The binder covers a mostly helical surface of an IrrE N-terminal-like domain-containing protein from Bacillales, where exposed aliphatic and aromatic side chains lie among polar and charged ones. All structures and effects described here come from computation, not from experiment.

Target sequence: MKLSYTPTPLETWISHFYKQLGIKTPEELDEHRIARSLGIHLFYKEIPSMAYEFGRFKSITIDKRLPSLVQREHFYHELCHILRHSGRQLMMPAAFRELQEWDARNFTRYAALPLHMLKNYDYKQPEILDILSEQFKVTPELCSDRLLRIKSKLSCNPIRFIS

Starting binder, a 79-residue minibinder: GLSERVRRKLAEKRPIFEGVLMVLGSPEFLEAYMKILPTIDDVIEHMAEPFEDLLTPEEYEELKRELKRRAEETIRRAQ

In silico complex, binder last:
Amino acid sequence: MKLSYTPTPLETWISHFYKQLGIKTPEELDEHRIARSLGIHLFYKEIPSMAYEFGRFKSITIDKRLPSLVQREHFYHELCHILRHSGRQLMMPAAFRELQEWDARNFTRYAALPLHMLKNYDYKQPEILDILSEQFKVTPELCSDRLLRIKSKLSCNPIRFIS
Amino acid sequence: GLSERVRRKLAEKRPIFEGVLMVLGSPEFLEAYMKILPTIDDVIEHMAEPFEDLLTPEEYEELKRELKRRAEETIRRAQ
């Protein structure tokens, strides 16, 4: 499978963000490095994961009771809330909260498995999900979901270029 | 407006679609998304993405045009 679709705006933003940080490979994806660059305090505690913002103070707490791969996914999920949804979720109509949670799930897929890091894998091998999970330190389920969405976009490439 | 066919397909993800319309109708929420997405076209592509799997490419472009029209009206009213 060759990854030749037009990146989404968020995928493009994430690629540029990681490039500015010098993050080029999956081994360089480090939650502490990312949090520091954004001025976000990162904590690991035995409570449900959450994002918090008050004035200029921003923090992400990750539930350390979770498996490490799930903790990684929670980091990206809460990061999205800091970047895009900051403090408004509980005060909003249910439809807006549904959009924000879809947004956070989508952001998690793109930030954890960035398109620019996915180009050098053999997607036909049967172990591909386990390989991606090990390399990017996220669950095989997230990897599967990411690949399914990429496959859907590859099916639409000619039509997207016509518009 | 959106064609009836597109509207029926969007109903499958109604809460998300209602959220999209709320964002594009609010200058404050729209501005929040523009903090990390540099152009209005980028924001519209992002807002349409949840529905891409429900629509033909032509219907997807129809959706994006309508969302952009709404966002531009919101920006105009806020100026």
């Amino acid at each position: 499978m060759k990854l030749s679709y037009t990146p989404t705006p968020l995928e493009t933003w994430i690629s540029h963000f990681y490039k500015q940080l010098g993050i080029k490979t999956p081994e360089e994806l480090d939650e502490h490095r990312i949090a520091r660059s954004l001025g976000i305090h990162l904590f690991y505690k035995e409570i449900p994961s959450m994002a918090y913002e008050f004035g200029r103070f921003k923090s992400i707490t990750i539930d350390k009771r979770l498996p490490s791969l799930v903790q990684r996914e929670h980091f990206y999920h809460e990061l999205c809330h800091i970047l895009r949804h900051s403090g408004r979720q509980l005060m909003m109509p249910a439809a807006f909260r549904e959009l924000q949670e879809w947004d956070a799930r989508n952001f998690t897929r793109y930030a954890a498995l960035p398109l620019h890091m996915l180009k050098n894998y053999d997607y036909k091998q049967p172990e591909i999900l386990d390989i991606l999970s090990e390399q990017f330190k996220v669950t095989p389920e997230l990897c599967s979901d990411r690949l399914l969405r990429i496959k859907s976009k590859l099916s639409c490439n000619p039509i997207r270029f016509i518009s | 407006g959106l064609s009836e066919r597109v509207r029926r397909k969007l109903a499958e993800k109604r809460p998300i679609f209602e959220g999209v319309l709320m964002v594009l109708g609010s200058p404050e929420f729209l501005e929040a998304y523009m903090k990390i997405l540099p152009t209005i076209d980028d924001v519209i592509e992002h807002m349409a993405e949840p529905f891409e799997d429900l629509l033909t490419p032509e219907e997807y472009e129809e959706l994006k045009r309508e969302l952009k029209r709404r966002a531009e009206e919101t920006i105009r009213r806020a100026q």

At the start, binder helix 2 lies against target Pro93, Phe96, Glu98, Leu99 and Trp102. Helix 3 meets target Arg84, Met92 and Phe96, and helix 4 runs from target Pro9 toward Asn106, Tyr110 and Lys153. Each step modifies the parent, the best design up to that point. Substituted residues always belong to the binder, and their contact partners to the target.

## Step 1: P15L+A32Q

Pro15 in helix 2 rests on Glu98, while Ala32 in helix 3 makes no persistent contact. The predicted consequence of P15L+A32Q is strengthened binding, and the variant becomes the parent. Leu15 spans Ala94, Ala95 and Glu98, Gln32 grazes His85 and Ser86, and binder Met22 gains contact with Ala95. Leucine plausibly covers more nonpolar surface and suits a helix better than proline, although the two substitutions are not separated.

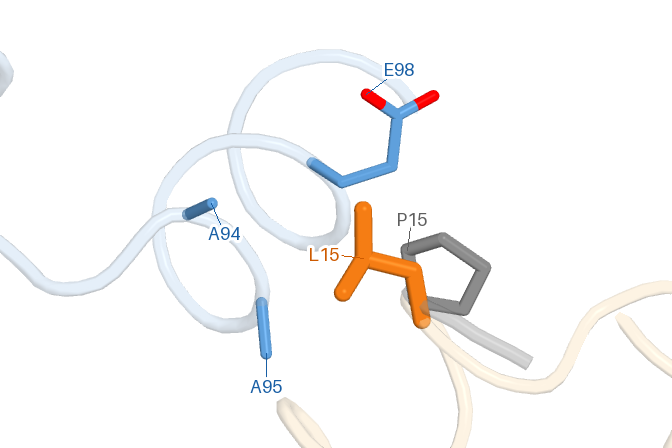
P15L beside target Ala94, Ala95 and Glu98, with the old side chain in gray, the new one in orange and target residues in blue. Throughout, dashed lines are the polar contacts of just the one model drawn; the text counts only contacts that most of the models share.

## Step 2: I16L

Ile16 in helix 2 lies against Glu98, Leu99 and Trp102. Following I16L, predicted binding is enhanced, and the substitution is carried forward. Leu16 keeps the same partners, and binder Phe29 picks up contact with Met92. Because the residues are isomers, the gain probably reflects shape, with branching farther from the backbone fitting this site and the helix better.

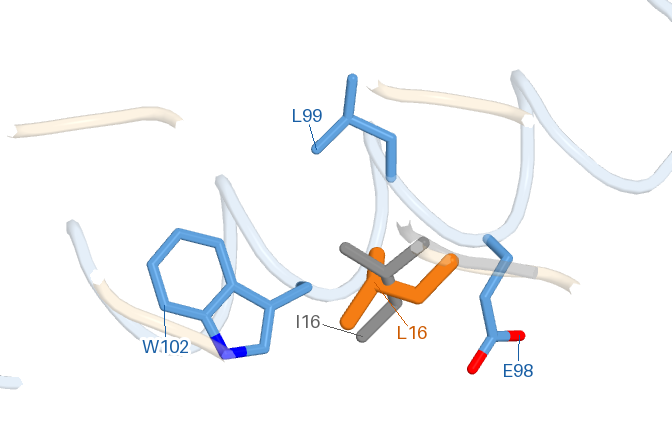
I16L with target Glu98, Leu99 and Trp102.

## Step 3: E18F+V23M

In helix 2, Glu18 only brushes Ala95, and Val23 sits on Phe96 and Leu99. Modelling suggests that E18F+V23M may render the binder far less potent than the parent, which is retained. Phe18 packs against Ala95 and Met23 keeps the valine's partners, but binder Phe29 loses Met92. The added bulk may displace neighboring side chains, though either substitution could be responsible.

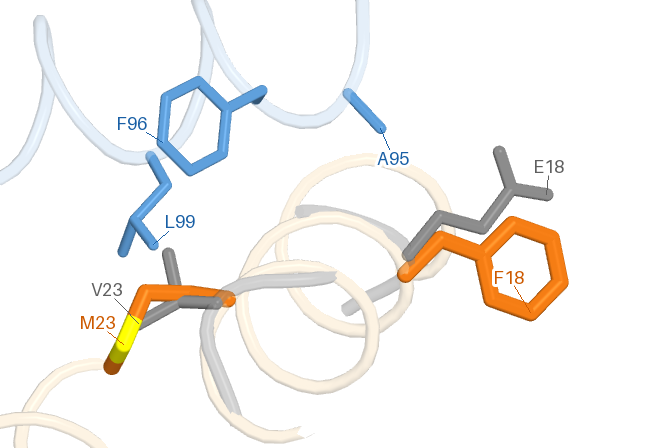
E18F+V23M with target Ala95, Phe96 and Leu99.

## Step 4: L15N+V20L

Leu15 covers Ala94, Ala95 and Glu98, and Val20, also in helix 2, touches Leu99. Predicted binding after L15N+V20L is much weaker, so the parent stands. The variant cannot be placed on the target with confidence. Lost nonpolar coverage at position 15 and crowding at position 20 are both possible causes.

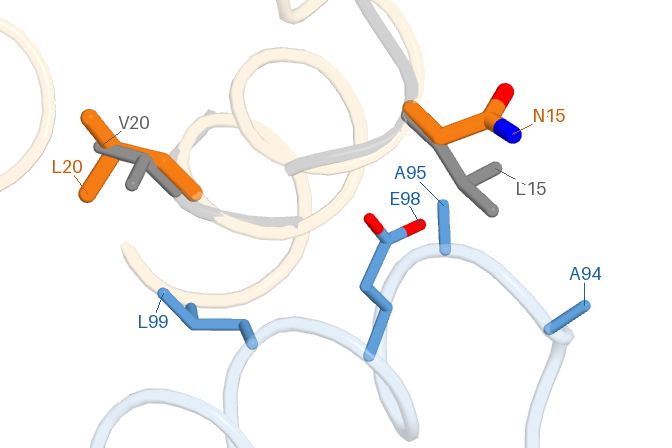
L15N+V20L with target Ala94, Ala95, Glu98 and Leu99.

## Step 5: Q32D+E49Y

Gln32 lightly touches Arg84 and His85. Glu49 in helix 4 packs against Trp102, hydrogen-bonds to Asn106 and Tyr110, and forms salt bridges with Arg149 and Lys153. The model estimates that Q32D+E49Y greatly diminishes binding, and the pair is discarded. No reliable bound arrangement emerges. Tyrosine cannot reproduce the charge pairing of Glu49, making it the likelier cause, although Asp32 may contribute.

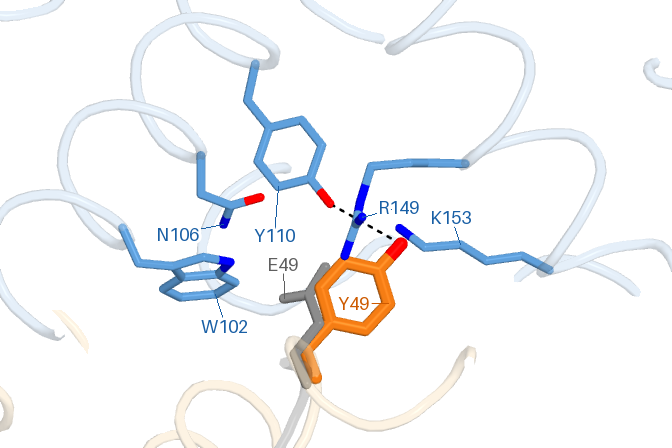
E49Y with target Trp102, Asn106, Tyr110, Arg149 and Lys153.

## Step 6: L15R+L37A

Leu15 lies over Ala94, Ala95 and Glu98, and Leu37, in the loop after helix 3, rests on Pro9. Versus the parent, L15R+L37A is predicted to bind far worse and is not kept. Arg15 forms a salt bridge with Glu98 but gives up Ala94, and Ala37 has no lasting contact. Binder Phe29 and Ile36 also lose Met92 and Trp13, respectively. An exposed ion pair apparently cannot repay this loss of nonpolar packing.

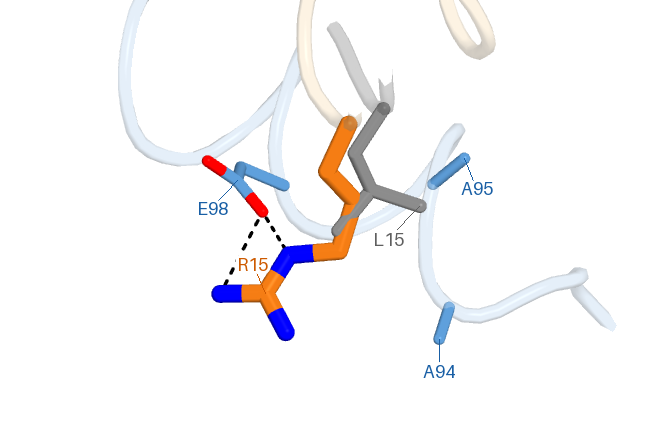
L15R with target Ala94, Ala95 and Glu98.

## Step 7: G19D+Q32R

Gly19 in helix 2 is in marginal contact with Ala95, Phe96 and Leu99, as is Gln32 with Arg84 and His85. The computed consequence of G19D+Q32R is severely weakened binding, leaving the parent unchanged. The modelled placement of the binder becomes uncertain. Asp19 may force a charge into a tight nonpolar space, and Arg32 may be repelled by Arg84.

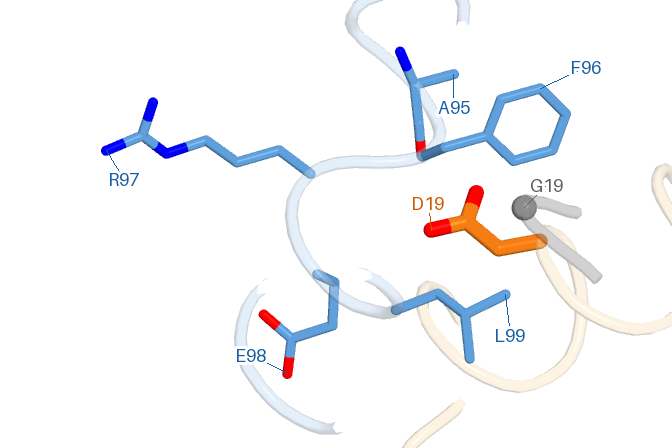
G19D with target Ala95, Phe96, Glu98 and Leu99.

## Step 8: V23I+E52D

Val23 contacts Phe96 and Leu99, whereas Glu52 in helix 4 has no stable partner in this parent. Following V23I+E52D, predicted binding is sharply reduced, and both substitutions are dropped. Ile23 retains the valine's partners, Asp52 pairs with Lys153, and binder His46 gains a hydrogen bond to Arg84, while binder Met47 loses Leu99. These contacts do not readily explain so large a decline, though position 23 may have little spare room.

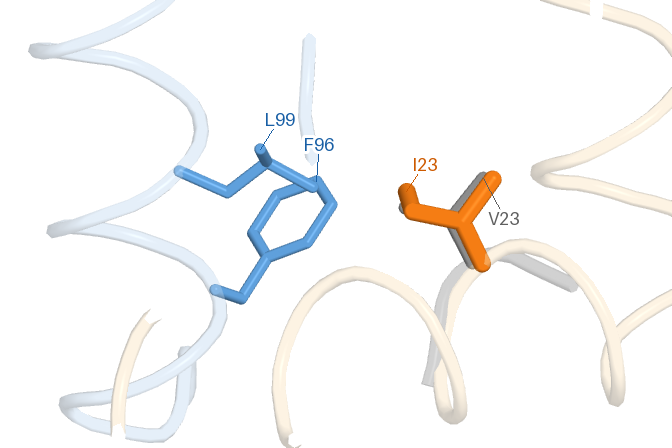
V23I with target Phe96 and Leu99.

## Step 9: P50E

Pro50 in helix 4 lies against Trp102. P50E is expected to leave the binder about as potent as the parent, which stays in place. Glu50 still packs against Trp102, hydrogen-bonds to it and forms a salt bridge with Arg149. Binder His46 also reaches Trp102, but binder Val20 loses Leu99. The new polar bonds may be offset by that loss and by the cost of stripping water from a carboxylate.

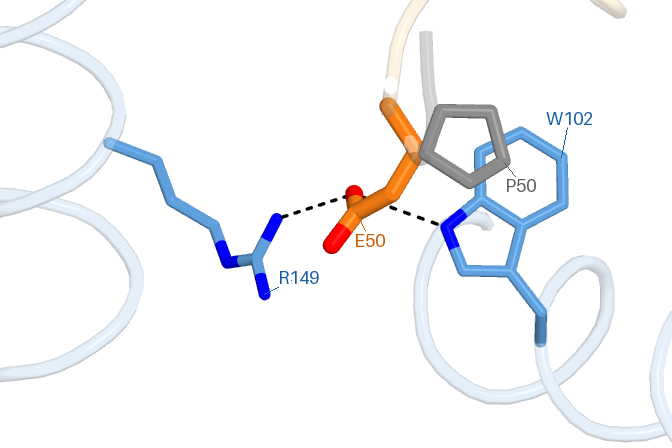
P50E with target Trp102 and Arg149.

## Step 10: V23A+L37S

Val23 packs against Phe96 and Leu99, and Leu37 against Pro9. Computed binding after V23A+L37S is weaker, and the parent is kept. Ala23 reaches only Phe96, and Ser37 scarcely meets Pro9. Elsewhere in the binder, His46 gains Trp102, but Val20 loses Leu99, Glu45 loses Pro9, and Glu49 loses its hydrogen bond to Asn106. The smaller side chains probably leave both nonpolar sites underfilled.

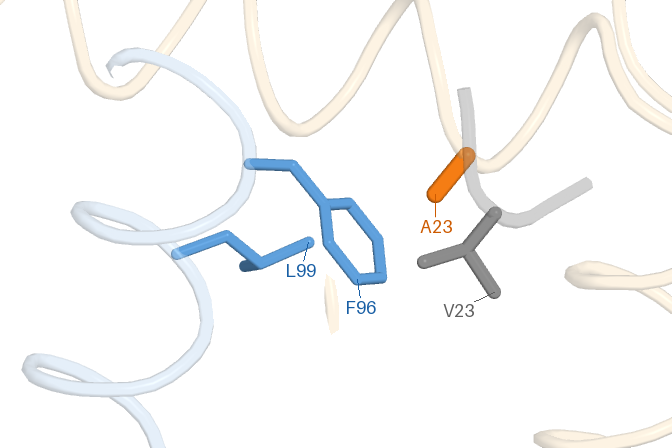
V23A with target Phe96 and Leu99.

## Step 11: L16M

Leu16 sits against Glu98, Leu99 and Trp102. The model estimates that L16M strongly diminishes binding, so leucine stays. No trustworthy pose is obtained. Methionine is also hydrophobic but is longer, unbranched and more flexible, suggesting that hydrophobicity alone does not satisfy this site.

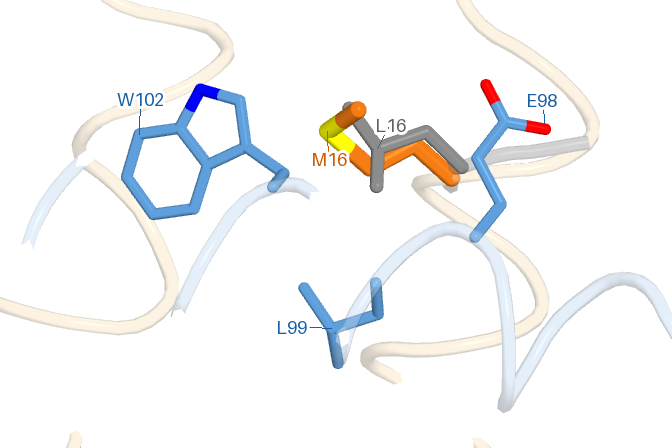
L16M with target Glu98, Leu99 and Trp102.

## Step 12: L16I+K35A

Leu16 again starts against Glu98, Leu99 and Trp102, while Lys35 in helix 3 makes no regular contact. Versus the parent, L16I+K35A is predicted to bind worse and is set aside. Ile16 holds only Trp102, Ala35 remains out of contact, and binder Val23 and Met47 both lose Leu99. Given step 2, the return to isoleucine is the probable cause.

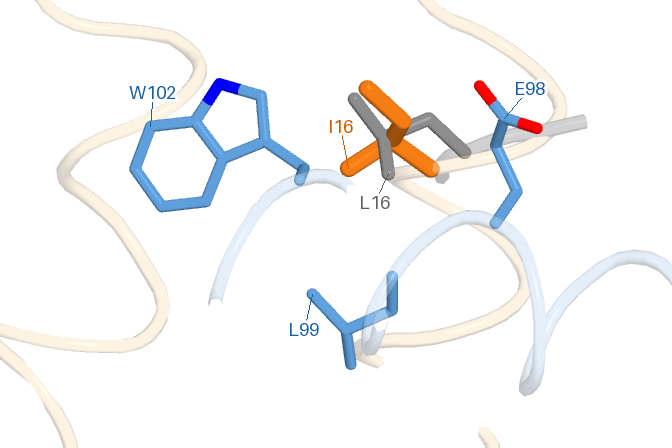
L16I with target Glu98, Leu99 and Trp102.

## Step 13: L15Q

Leu15 extends across Ala94, Ala95 and Glu98. The modelled consequence of L15Q is weakened binding, and the parent is retained. Gln15 touches Ala95 and hydrogen-bonds to Glu98 but, like Arg15, misses Ala94. This isolated change suggests that covering the alanines is worth more than a polar bond to Glu98.

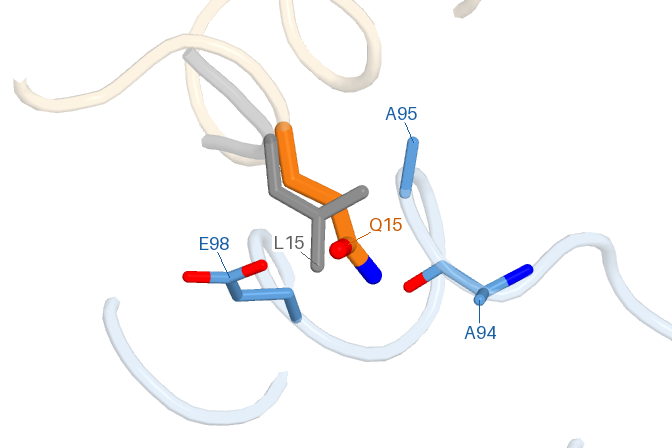
L15Q with target Ala94, Ala95 and Glu98.

## Step 14: F29L+I36D

In helix 3, Phe29 contacts Met92 and Phe96, and Ile36 contacts Trp13, Leu83 and Arg84. Following F29L+I36D, predicted binding is enhanced, and this variant becomes the parent. Leu29 keeps only Phe96, while Asp36 gives up Leu83, stays against Trp13 and forms a salt bridge with Arg84. Matching the arginine's charge is a plausible source of the gain, but Leu29 may also fit better, and neither is tested alone.

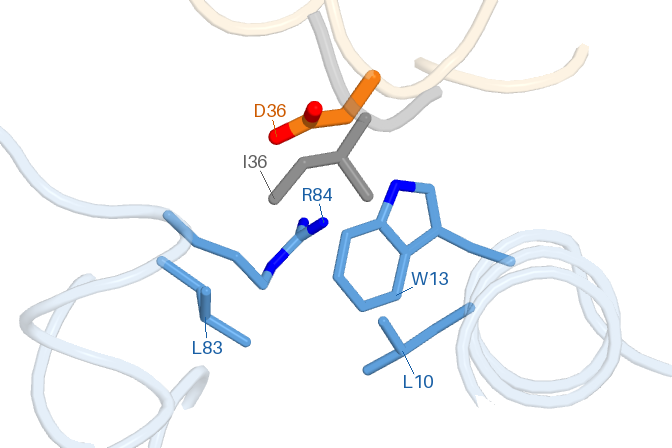
I36D with target Leu10, Trp13, Leu83 and Arg84.

## Step 15: L37V+E45Q

Leu37 and Glu45, the latter in helix 4, both rest on Pro9. According to the model, L37V+E45Q may render the binder much less potent, so it is not adopted. Gln45 keeps Pro9, but Val37 hardly reaches it. Binder Asp36 loses Trp13, and binder Glu49 loses its bond to Asn106 and its packing against Tyr110. As with alanine and serine, a shorter residue at position 37 may loosen the interface, although removing the charge at position 45 could also matter.

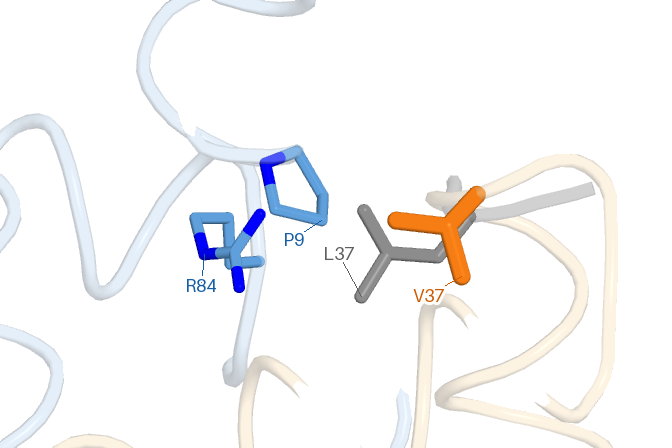
L37V with target Pro9 and Arg84.

## Step 16: Y33F+H46Y

Tyr33 in helix 3 skims Phe96, Leu99 and Asp103, and His46 in helix 4 packs against Leu10 and hydrogen-bonds to Asp103. Predicted binding after Y33F+H46Y is far weaker, and the parent stands. Phe33 only grazes Leu99, while Tyr46 keeps the histidine's interactions and adds packing against Trp102 and Asp103. Binder Gln32 and Glu49 gain bonds to Arg88 and Arg149, respectively. However, binder Val20 loses Leu99, Glu45 loses Pro9 and Glu49 loses Asn106. The larger ring at position 46 may shift the binder, though the missing Tyr33 hydroxyl could contribute.

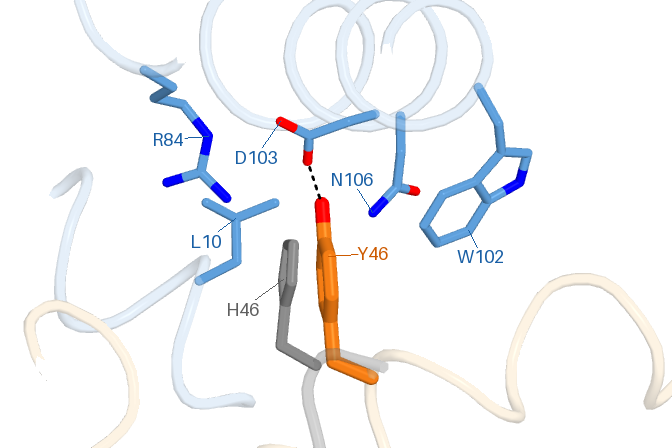
H46Y with target Leu10, Arg84, Trp102, Asp103 and Asn106.

## Step 17: G19P+E52K

Gly19 lies just within reach of Ala95, Phe96 and Leu99, and Glu52 forms a salt bridge with Lys153 in this parent. The model estimates that G19P+E52K greatly diminishes binding, and the pair is discarded. The complex is not predicted with confidence. Proline may distort helix 2 where it passes close to the target, and Lys52 would face a like charge.

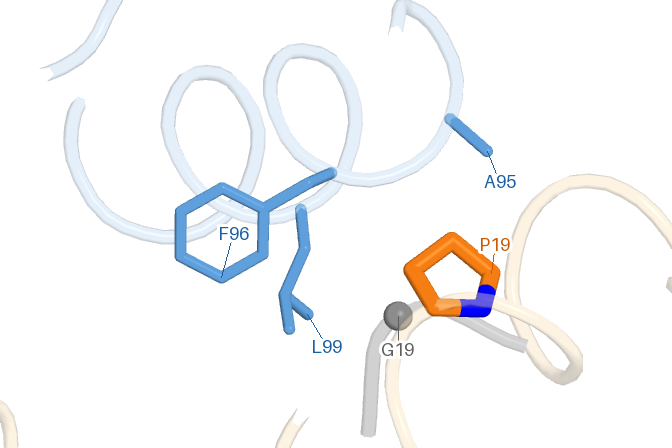
G19P with target Ala95, Phe96 and Leu99.

## Step 18: E18R

Glu18 makes only glancing contact with Ala95. Versus the parent, E18R is predicted to bind about equally well and is not carried forward. Arg18 touches Ala95 just as lightly. Tolerance of a charge reversal suggests that this side chain mostly faces solvent.

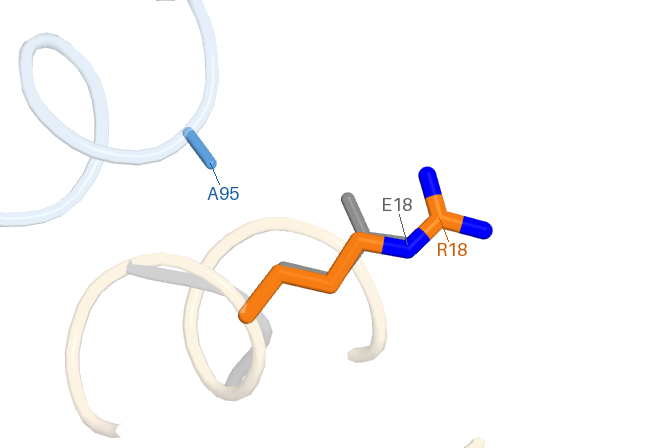
E18R with target Ala95.

## Final design

The best design is the product of step 14 and carries P15L+I16L+F29L+A32Q+I36D. Its interface is modelled with confidence, and it is predicted to bind far better than the starting binder.

Final sequence: GLSERVRRKLAEKRLLFEGVLMVLGSPELLEQYMKDLPTIDDVIEHMAEPFEDLLTPEEYEELKRELKRRAEETIRRAQ

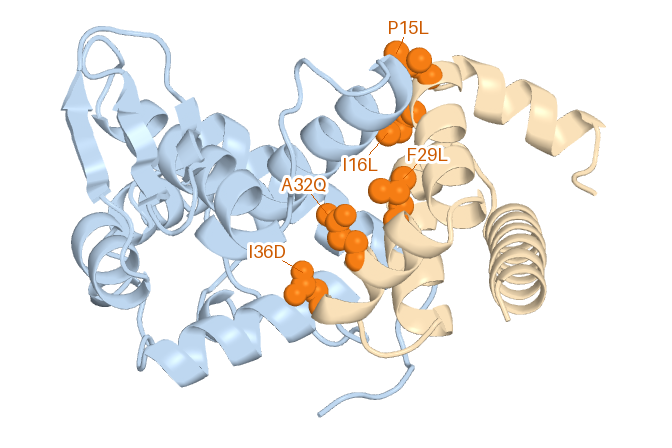
The whole final complex, with the target in pale blue, the binder in pale orange and side chains that differ from the start as orange spheres.

On the target surface running from Ala94 to Trp102, the predictions favor closely fitted aliphatic side chains from binder helix 2. Leucine is preferred at position 15, over the target alanines, and at position 16, against Leu99 and Trp102. They also favor keeping Gly19, Val20 and Val23, and a full-length Leu37 against target Pro9, although these positions were changed only in paired substitutions.

The favored polar residues complement particular target groups. Binder Asp36, introduced with Leu29, pairs with Arg84, and binder His46 bonds to Asp103. Binder Glu49 engages Asn106, Tyr110 and Lys153, with Glu52 also facing Lys153. Position 18 tolerates either charge, and position 50 accepts proline or glutamate.

The predictions argue against polar residues at position 15 and isoleucine or methionine at position 16. More tentatively, they disfavor added bulk at positions 19, 20, 23 and 46, shorter residues at 23 and 37, and loss of the acidic groups near target Lys153. Extra hydrogen bonds or salt bridges do not reliably improve predicted binding when existing packing is lost.